The target is a bacterial SnoaL-like domain-containing protein.

Target sequence: MPPEDIVAGQLAAYNRRDLEQFLSYYADPVRLCSFPSGEELADLSGPAFRPRYQALFESSPNLRATVSSRITLGDIVIDEELVTGFMGDRTIQAVAIYQVGPDKIERVWFVDRGLAARDQRREEQQ

Starting nanobody, numbered sequentially along the chain: QVQLQESGGGLVQPGGSLRLSCAASGFTLNDFDMSWVRQAPGEGREWVSYILARGTKGYYADSVKGRFTIARDNVKNTLYLLMDSLKSDDTAVYYCARLFLFPKEYDSKTGKLVWGQGTQVTVSS

In silico complex, binder last:
Amino acid sequence: MPPEDIVAGQLAAYNRRDLEQFLSYYADPVRLCSFPSGEELADLSGPAFRPRYQALFESSPNLRATVSSRITLGDIVIDEELVTGFMGDRTIQAVAIYQVGPDKIERVWFVDRGLAARDQRREEQQ
Amino acid sequence: QVQLQESGGGLVQPGGSLRLSCAASGFTLNDFDMSWVRQAPGEGREWVSYILARGTKGYYADSVKGRFTIARDNVKNTLYLLMDSLKSDDTAVYYCARLFLFPKEYDSKTGKLVWGQGTQVTVSS
Repeated sequence: MPPEDIVAGQLAAYNRRDLEQFLSYYADPVRLCSFPSGEELADLSGPAFRPRYQALFESSPNLRATVSSRITLGDIVIDEELVTGFMGDRTIQAVAIYQVGPDKIERVWFVDRGLAARDQRREEQQ
Repeated sequence: QVQLQESGGGLVQPGGSLRLSCAASGFTLNDFDMSWVRQAPGEGREWVSYILARGTKGYYADSVKGRFTIARDNVKNTLYLLMDSLKSDDTAVYYCARLFLFPKEYDSKTGKLVWGQGTQVTVSS
């Protein structure tokens, strides 16, 4: 199965809030990391993975992620996403970088939104 | 400075109960997702429970569901874990943590993980 089809499959499950189908696209263990630091997000990886997404899906009945950009190179898929209905009615912009094995996602990096945020120093220096 | 301090651990017999407390300082506890995590000797950390920012619903690992209850007291700025029907497998150091909210929301400037120093729970027959 092509890497982008695996990533698209997990996104479709995410948008249905189908926890078991969503998890079926991920290796056990899967590693979730921040980008660019590469630091593992221990609260989201390994045994924490299932309960965190369970809570997200239960708390977000209108959850929907749409991909505005996708880059694919070999086993790497990079998605720019707009997520609406996040924890009720919040909207977030996210970038996820997937490393896809033969059948399953083995690692994901989430772009650190604190580092990607608009440079607030410009406003303070005027 | 942001700090978390756990208390309430101890030695208890199987079937017993304990209430763990986590006093938060330097931030308003109700504004953040909060969790309990445990670590048994020679094992990795295991997620136990969490409660969403401004929410009252608890979420639980399958191993503790129906026996443990997470709760927040906003007046005391304190998180609790009520543990009932304790088993030897519950023996661990229990940590309170302030989490980053959810995977795609990760933000190192606002969602930085903060841990307490832990409180020991020992369930022995």

Every structure and effect on binding described here is a computed prediction, not a measurement.

What does E105G, in the binder's CDR3, do to the starting design?

Prediction: E105G gives a better predicted binder, which becomes the incumbent, the design on which further changes are made. Glu105 packed against target Phe86 and formed a salt bridge with Arg90, whereas glycine only grazes target Ala94 and Phe110. The pose shifts, bringing binder Pro103 onto Phe86 while neighbouring loop residues lose contacts. Glycine's small size and flexibility may let the loop settle more comfortably.

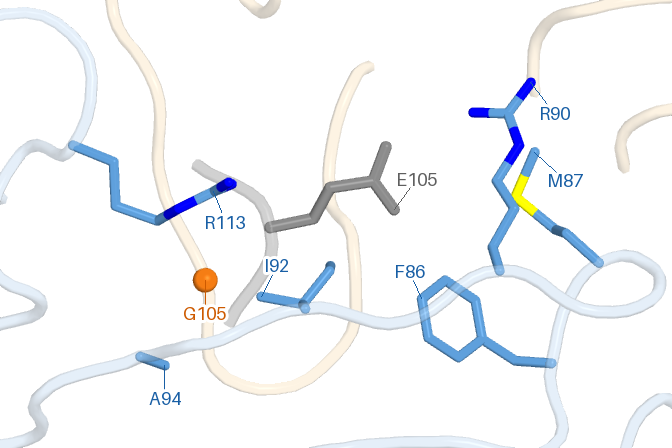
E105G near target Phe86, Arg90 and Ala94, with the old side chain gray, the new residue orange and target residues blue. The close-ups each come from a single predicted structure, whose polar contacts are dashed; the description keeps to bonds found in a majority of the models.

How does F102D, in the same loop, fare?

Prediction: F102D makes a far poorer predicted binder, with no reliable pose. Phe102 has no consistent contact in the incumbent, so lost contacts do not explain this. In the starting design it lay against target Leu56, Phe86 and Met87, suggesting surroundings too greasy for a carboxylate.

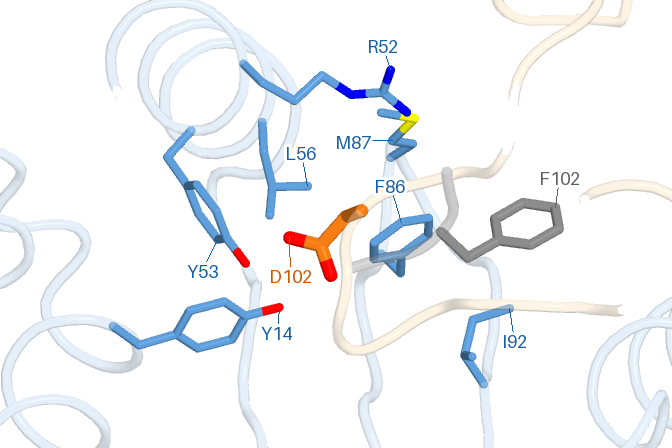
F102D, with target Tyr53, Leu56, Phe86 and Met87.

What if D33E in CDR1 is combined with D107H in CDR3?

Prediction: Together, D33E and D107H yield a much poorer predicted binder that cannot be placed with confidence. Binder Asp33 formed a salt bridge with target Arg52. Binder Asp107, though close to the like charge of target Asp112, packed against Arg113 and hydrogen-bonded to the Gly114 backbone. Either the longer acid or the bulkier ring could be responsible.

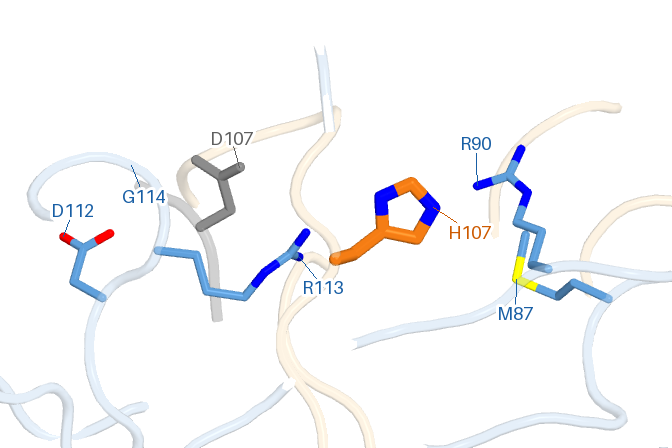
D107H laid onto the incumbent's pose, with target Asp112, Arg113 and Gly114.

What follows from reversing a CDR3 charge with K104E?

Prediction: The K104E variant is a poorer predicted binder. Lys104 lay against target Tyr14, Val83 and Phe110, formed a salt bridge with Glu81, and hydrogen-bonded to Gln10 and Tyr98. In a shifted pose, glutamate hydrogen-bonds to target Tyr14 and Tyr53 instead, which apparently cannot replace the charge pairing.

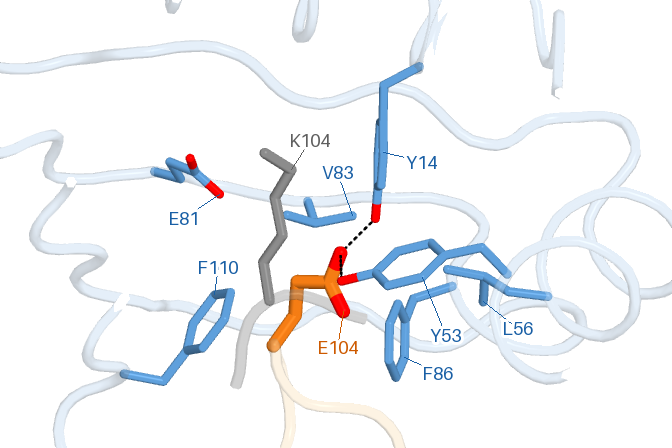
K104E among target Tyr14, Tyr53, Glu81 and Phe110.

And a nonpolar residue there, K104V?

Prediction: K104V also produces a poorer predicted binder, and its pose is uncertain. Valine is short and cannot make lysine's bonds to target Glu81 or Tyr98. Both replacements suggest that this site prefers a long chain with a positive tip.

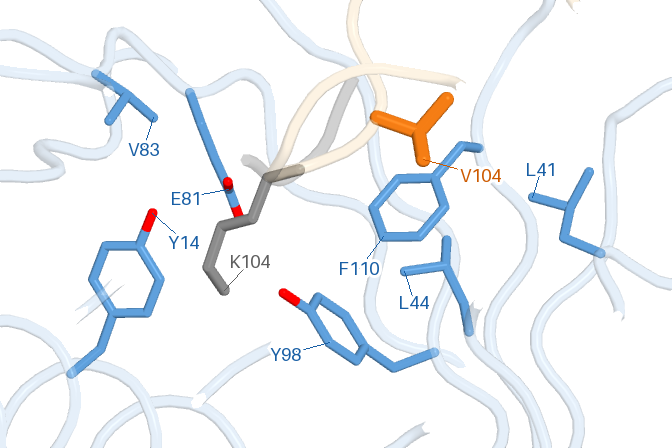
K104V, with target Glu81, Val83 and Tyr98.

How do F102I and G105E act together in CDR3?

Prediction: With F102I and G105E, the design is a poorer predicted binder. Ile102 touches target Phe86, where phenylalanine had no stable partner, and Glu105 recovers its contacts with target Phe86 and Arg90. Binder Pro103, however, leaves Phe86. Undoing the earlier glycine change may account for the decline, and isoleucine's own effect is unknown.

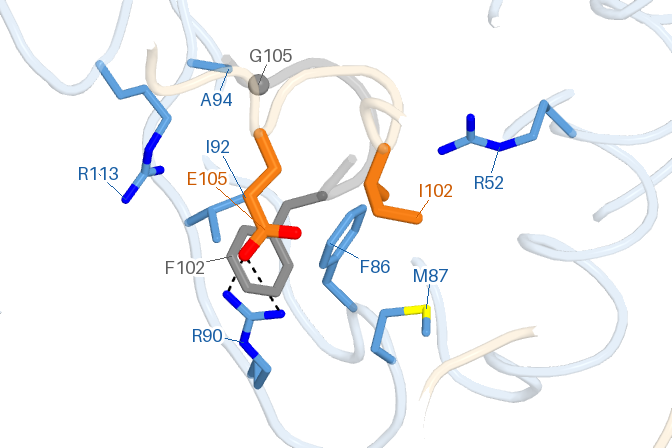
F102I and G105E, with target Phe86, Met87 and Arg90.

What comes of pairing Y59H in CDR2 with L101Q in CDR3?

Prediction: Y59H with L101Q is a far better predicted binder, and both changes enter the incumbent. His59 retains tyrosine's packing against target Ala55 and Glu58, adds contact with Ser59, and hydrogen-bonds to Glu58. Gln101 rests against target Met87, whereas leucine only brushed Arg52. Binder Tyr50, Leu52 and Phe100 also gain packing. The smaller polar ring may fit this target helix more closely, but this variant cannot divide the credit.

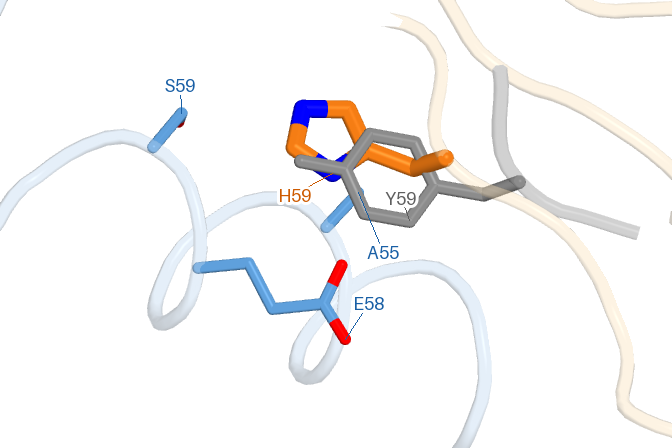
Y59H beside target Ala55, Glu58 and Ser59.

What is the effect of adding a positive charge to CDR3 with F100R?

Prediction: F100R is a comparable predicted binder, so the incumbent stays. Phe100 packed against target Asp43 and Leu44. Arginine keeps the backbone hydrogen bond to target Arg52, adds one to Asp43, and forms salt bridges with Glu39 and Asp43. The cost of desolvating and ordering a long charged chain may cancel these gains, as may packing lost by binder Leu99.

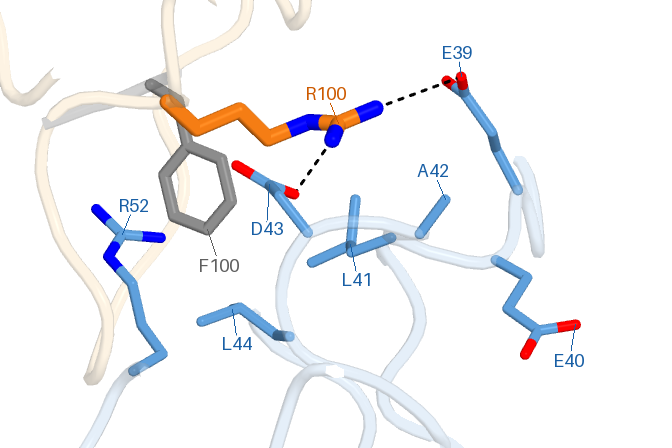
F100R, with target Glu39, Asp43 and Arg52.

Suppose two CDR3 residues grow, through L99Y and G105L?

Prediction: A far poorer predicted binder results from L99Y and G105L, without a dependable pose. Leu99 packed against target Asp43 and Arg52, while Gly105 skimmed target Leu44, Phe110 and Arg113. Crowding is plausible at either site.

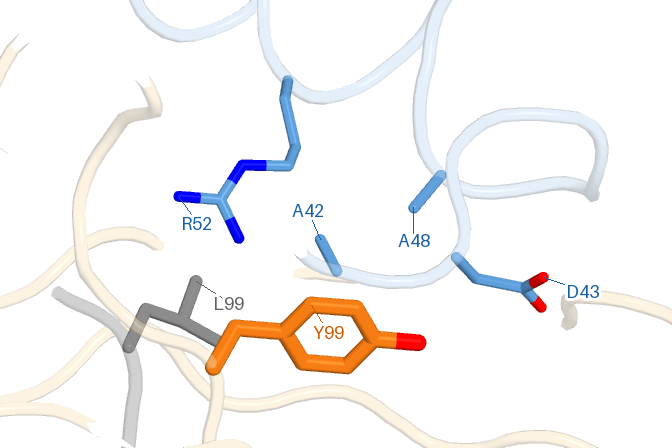
L99Y near target Asp43, Ala48 and Arg52.

What if L99Y is instead paired with K109L, also in CDR3?

Prediction: L99Y with K109L is again a much poorer predicted binder, its placement unresolved. Lys109 lay against target Gly114 and hydrogen-bonded to its backbone, a bond that leucine's side chain cannot make. Binder Tyr99 is a suspect common to both pairs, but neither isolates it.

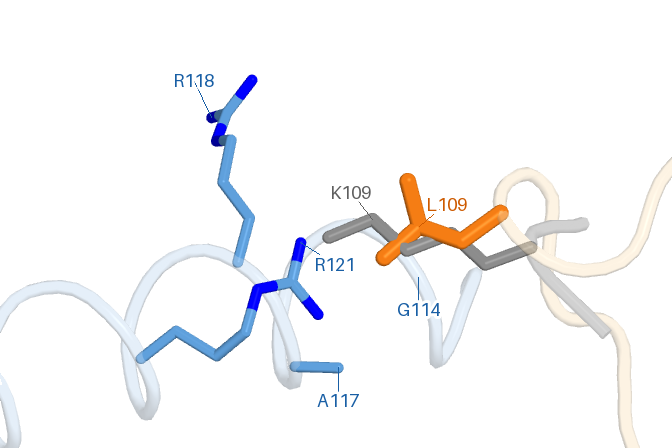
K109L, with target Gly114, Arg118 and Arg121.

How does K109E fare by itself?

Prediction: K109E alone makes a far poorer predicted binder, with no trustworthy pose. Glutamate cannot donate lysine's hydrogen bond to the target Gly114 backbone. It also adds negative charge to a stretch where binder Asp107 already sits near target Asp112, which may compound the loss.

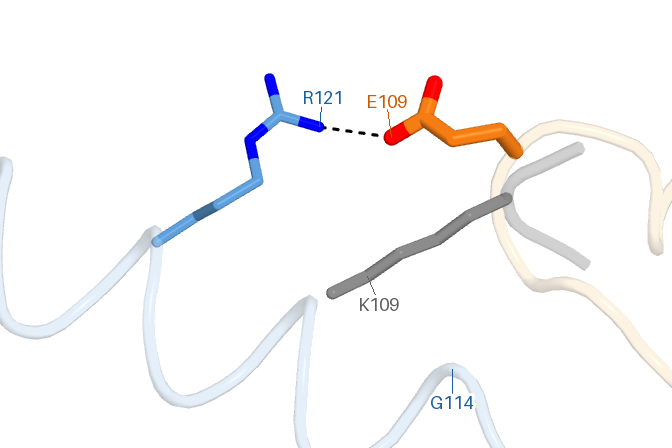
K109E, with target Gly114 and Arg121.

What happens when binder position 99 turns polar with L99Q?

Prediction: The L99Q variant is a much poorer predicted binder. Leucine's packing against target Asp43 and Arg52 dwindles to a glancing contact with Arg52. Binder Phe100 loses its packing against Asp43, and framework Trp47 comes away from target Asp43 and Ala48. Leucine's compact nonpolar shape probably supports this whole patch.

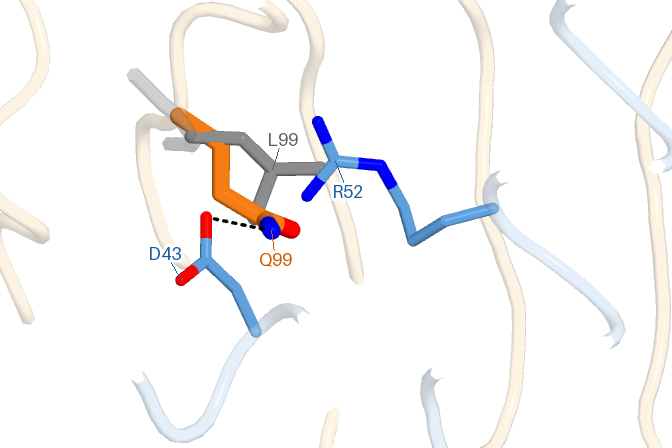
L99Q beside target Asp43 and Arg52.

What about a small polar residue next door, F100S?

Prediction: F100S gives a better predicted binder and joins the incumbent. Serine gives up the ring's packing against target Asp43 and Leu44, keeps the backbone hydrogen bond to Arg52, and bonds to Asp43 through both backbone and hydroxyl. Arginine also made that backbone bond without a net gain, so the advantage probably lies in serine's hydroxyl or its small size.

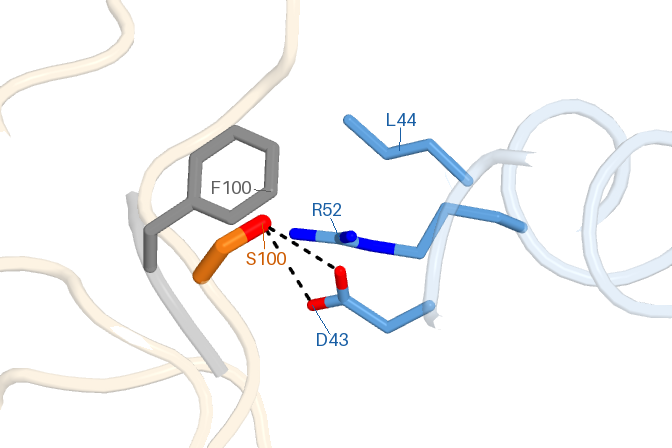
F100S, with target Asp43, Leu44 and Arg52.

What does returning tyrosine to CDR2 with H59Y do?

Prediction: H59Y leaves a poorer predicted binder. Tyrosine packs against target Ala55, Glu58 and Ser59 but lacks histidine's hydrogen bonds to Glu58 and Ser59. This isolates a benefit of histidine, likely arising from those bonds.

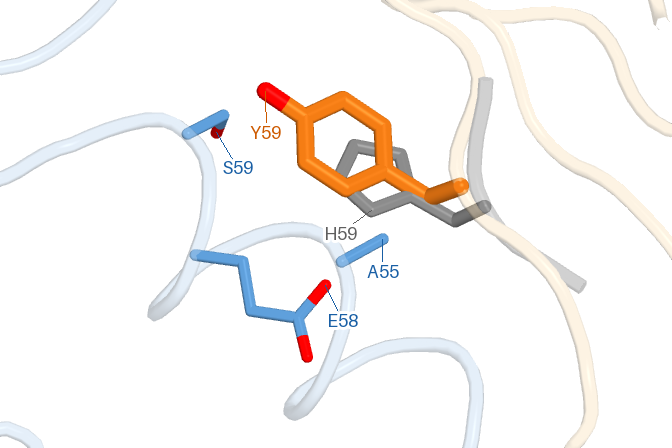
H59Y beside target Ala55, Glu58 and Ser59.

And if H59Y comes with another CDR2 change, L52I?

Prediction: Combining L52I and H59Y also gives a poorer predicted binder than the incumbent. Ile52 touches target Ala55 and Ser59 just as leucine did, while histidine's hydrogen bonds again disappear. Binder Lys57 gains a salt bridge with target Glu58, and binder Tyr50 loses contact with Ala55. H59Y could explain the decline by itself.

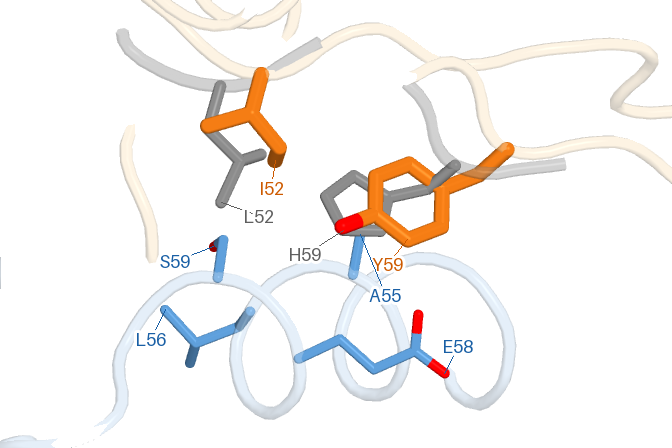
H59Y and L52I, with target Ala55, Leu56, Glu58 and Ser59.

The best design overall carries Y59H, F100S, L101Q and E105G. It is a far better predicted binder than the start, and its interface is modelled with confidence.

Final sequence: QVQLQESGGGLVQPGGSLRLSCAASGFTLNDFDMSWVRQAPGEGREWVSYILARGTKGHYADSVKGRFTIARDNVKNTLYLLMDSLKSDDTAVYYCARLSQFPKGYDSKTGKLVWGQGTQVTVSS

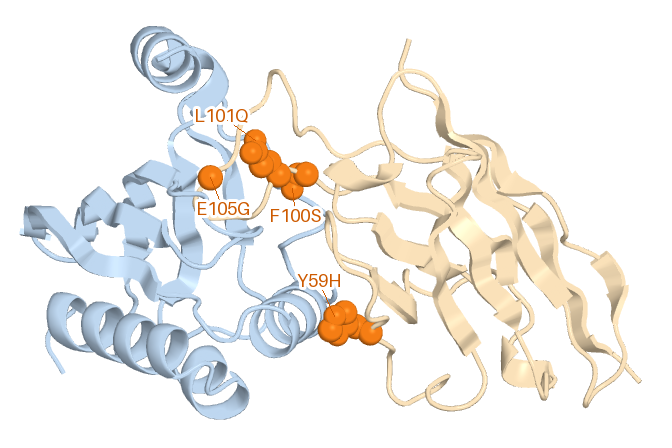
The final complex, with the target pale blue, the binder pale orange and side chains that differ from the start as orange spheres.

Against this target, the predictions favor an interface carried largely by CDR3. They prefer compact, nonpolar leucine at binder position 99, a small hydroxyl at 100 for target Asp43, and phenylalanine at 102, which ends up against target Tyr53, Leu56 and Phe86. Lysine suits position 104, reaching target Glu81, and position 109, meeting the target Gly114 backbone. Glycine is preferred at 105. In CDR2, histidine at 59 supplies hydrogen bonds to target Glu58 and Ser59. Binder Asp33, Gln101 and Asp107 are retained, though their separate contributions are untested.

The predictions disfavor acids at binder positions 102, 104, 105 and 109, valine at 104, glutamine at 99 and, less certainly, added bulk at 99 or 105. Extra salt bridges alone do not ensure a better predicted binder: at both 100 and 105, a small residue is favored over one that forms them.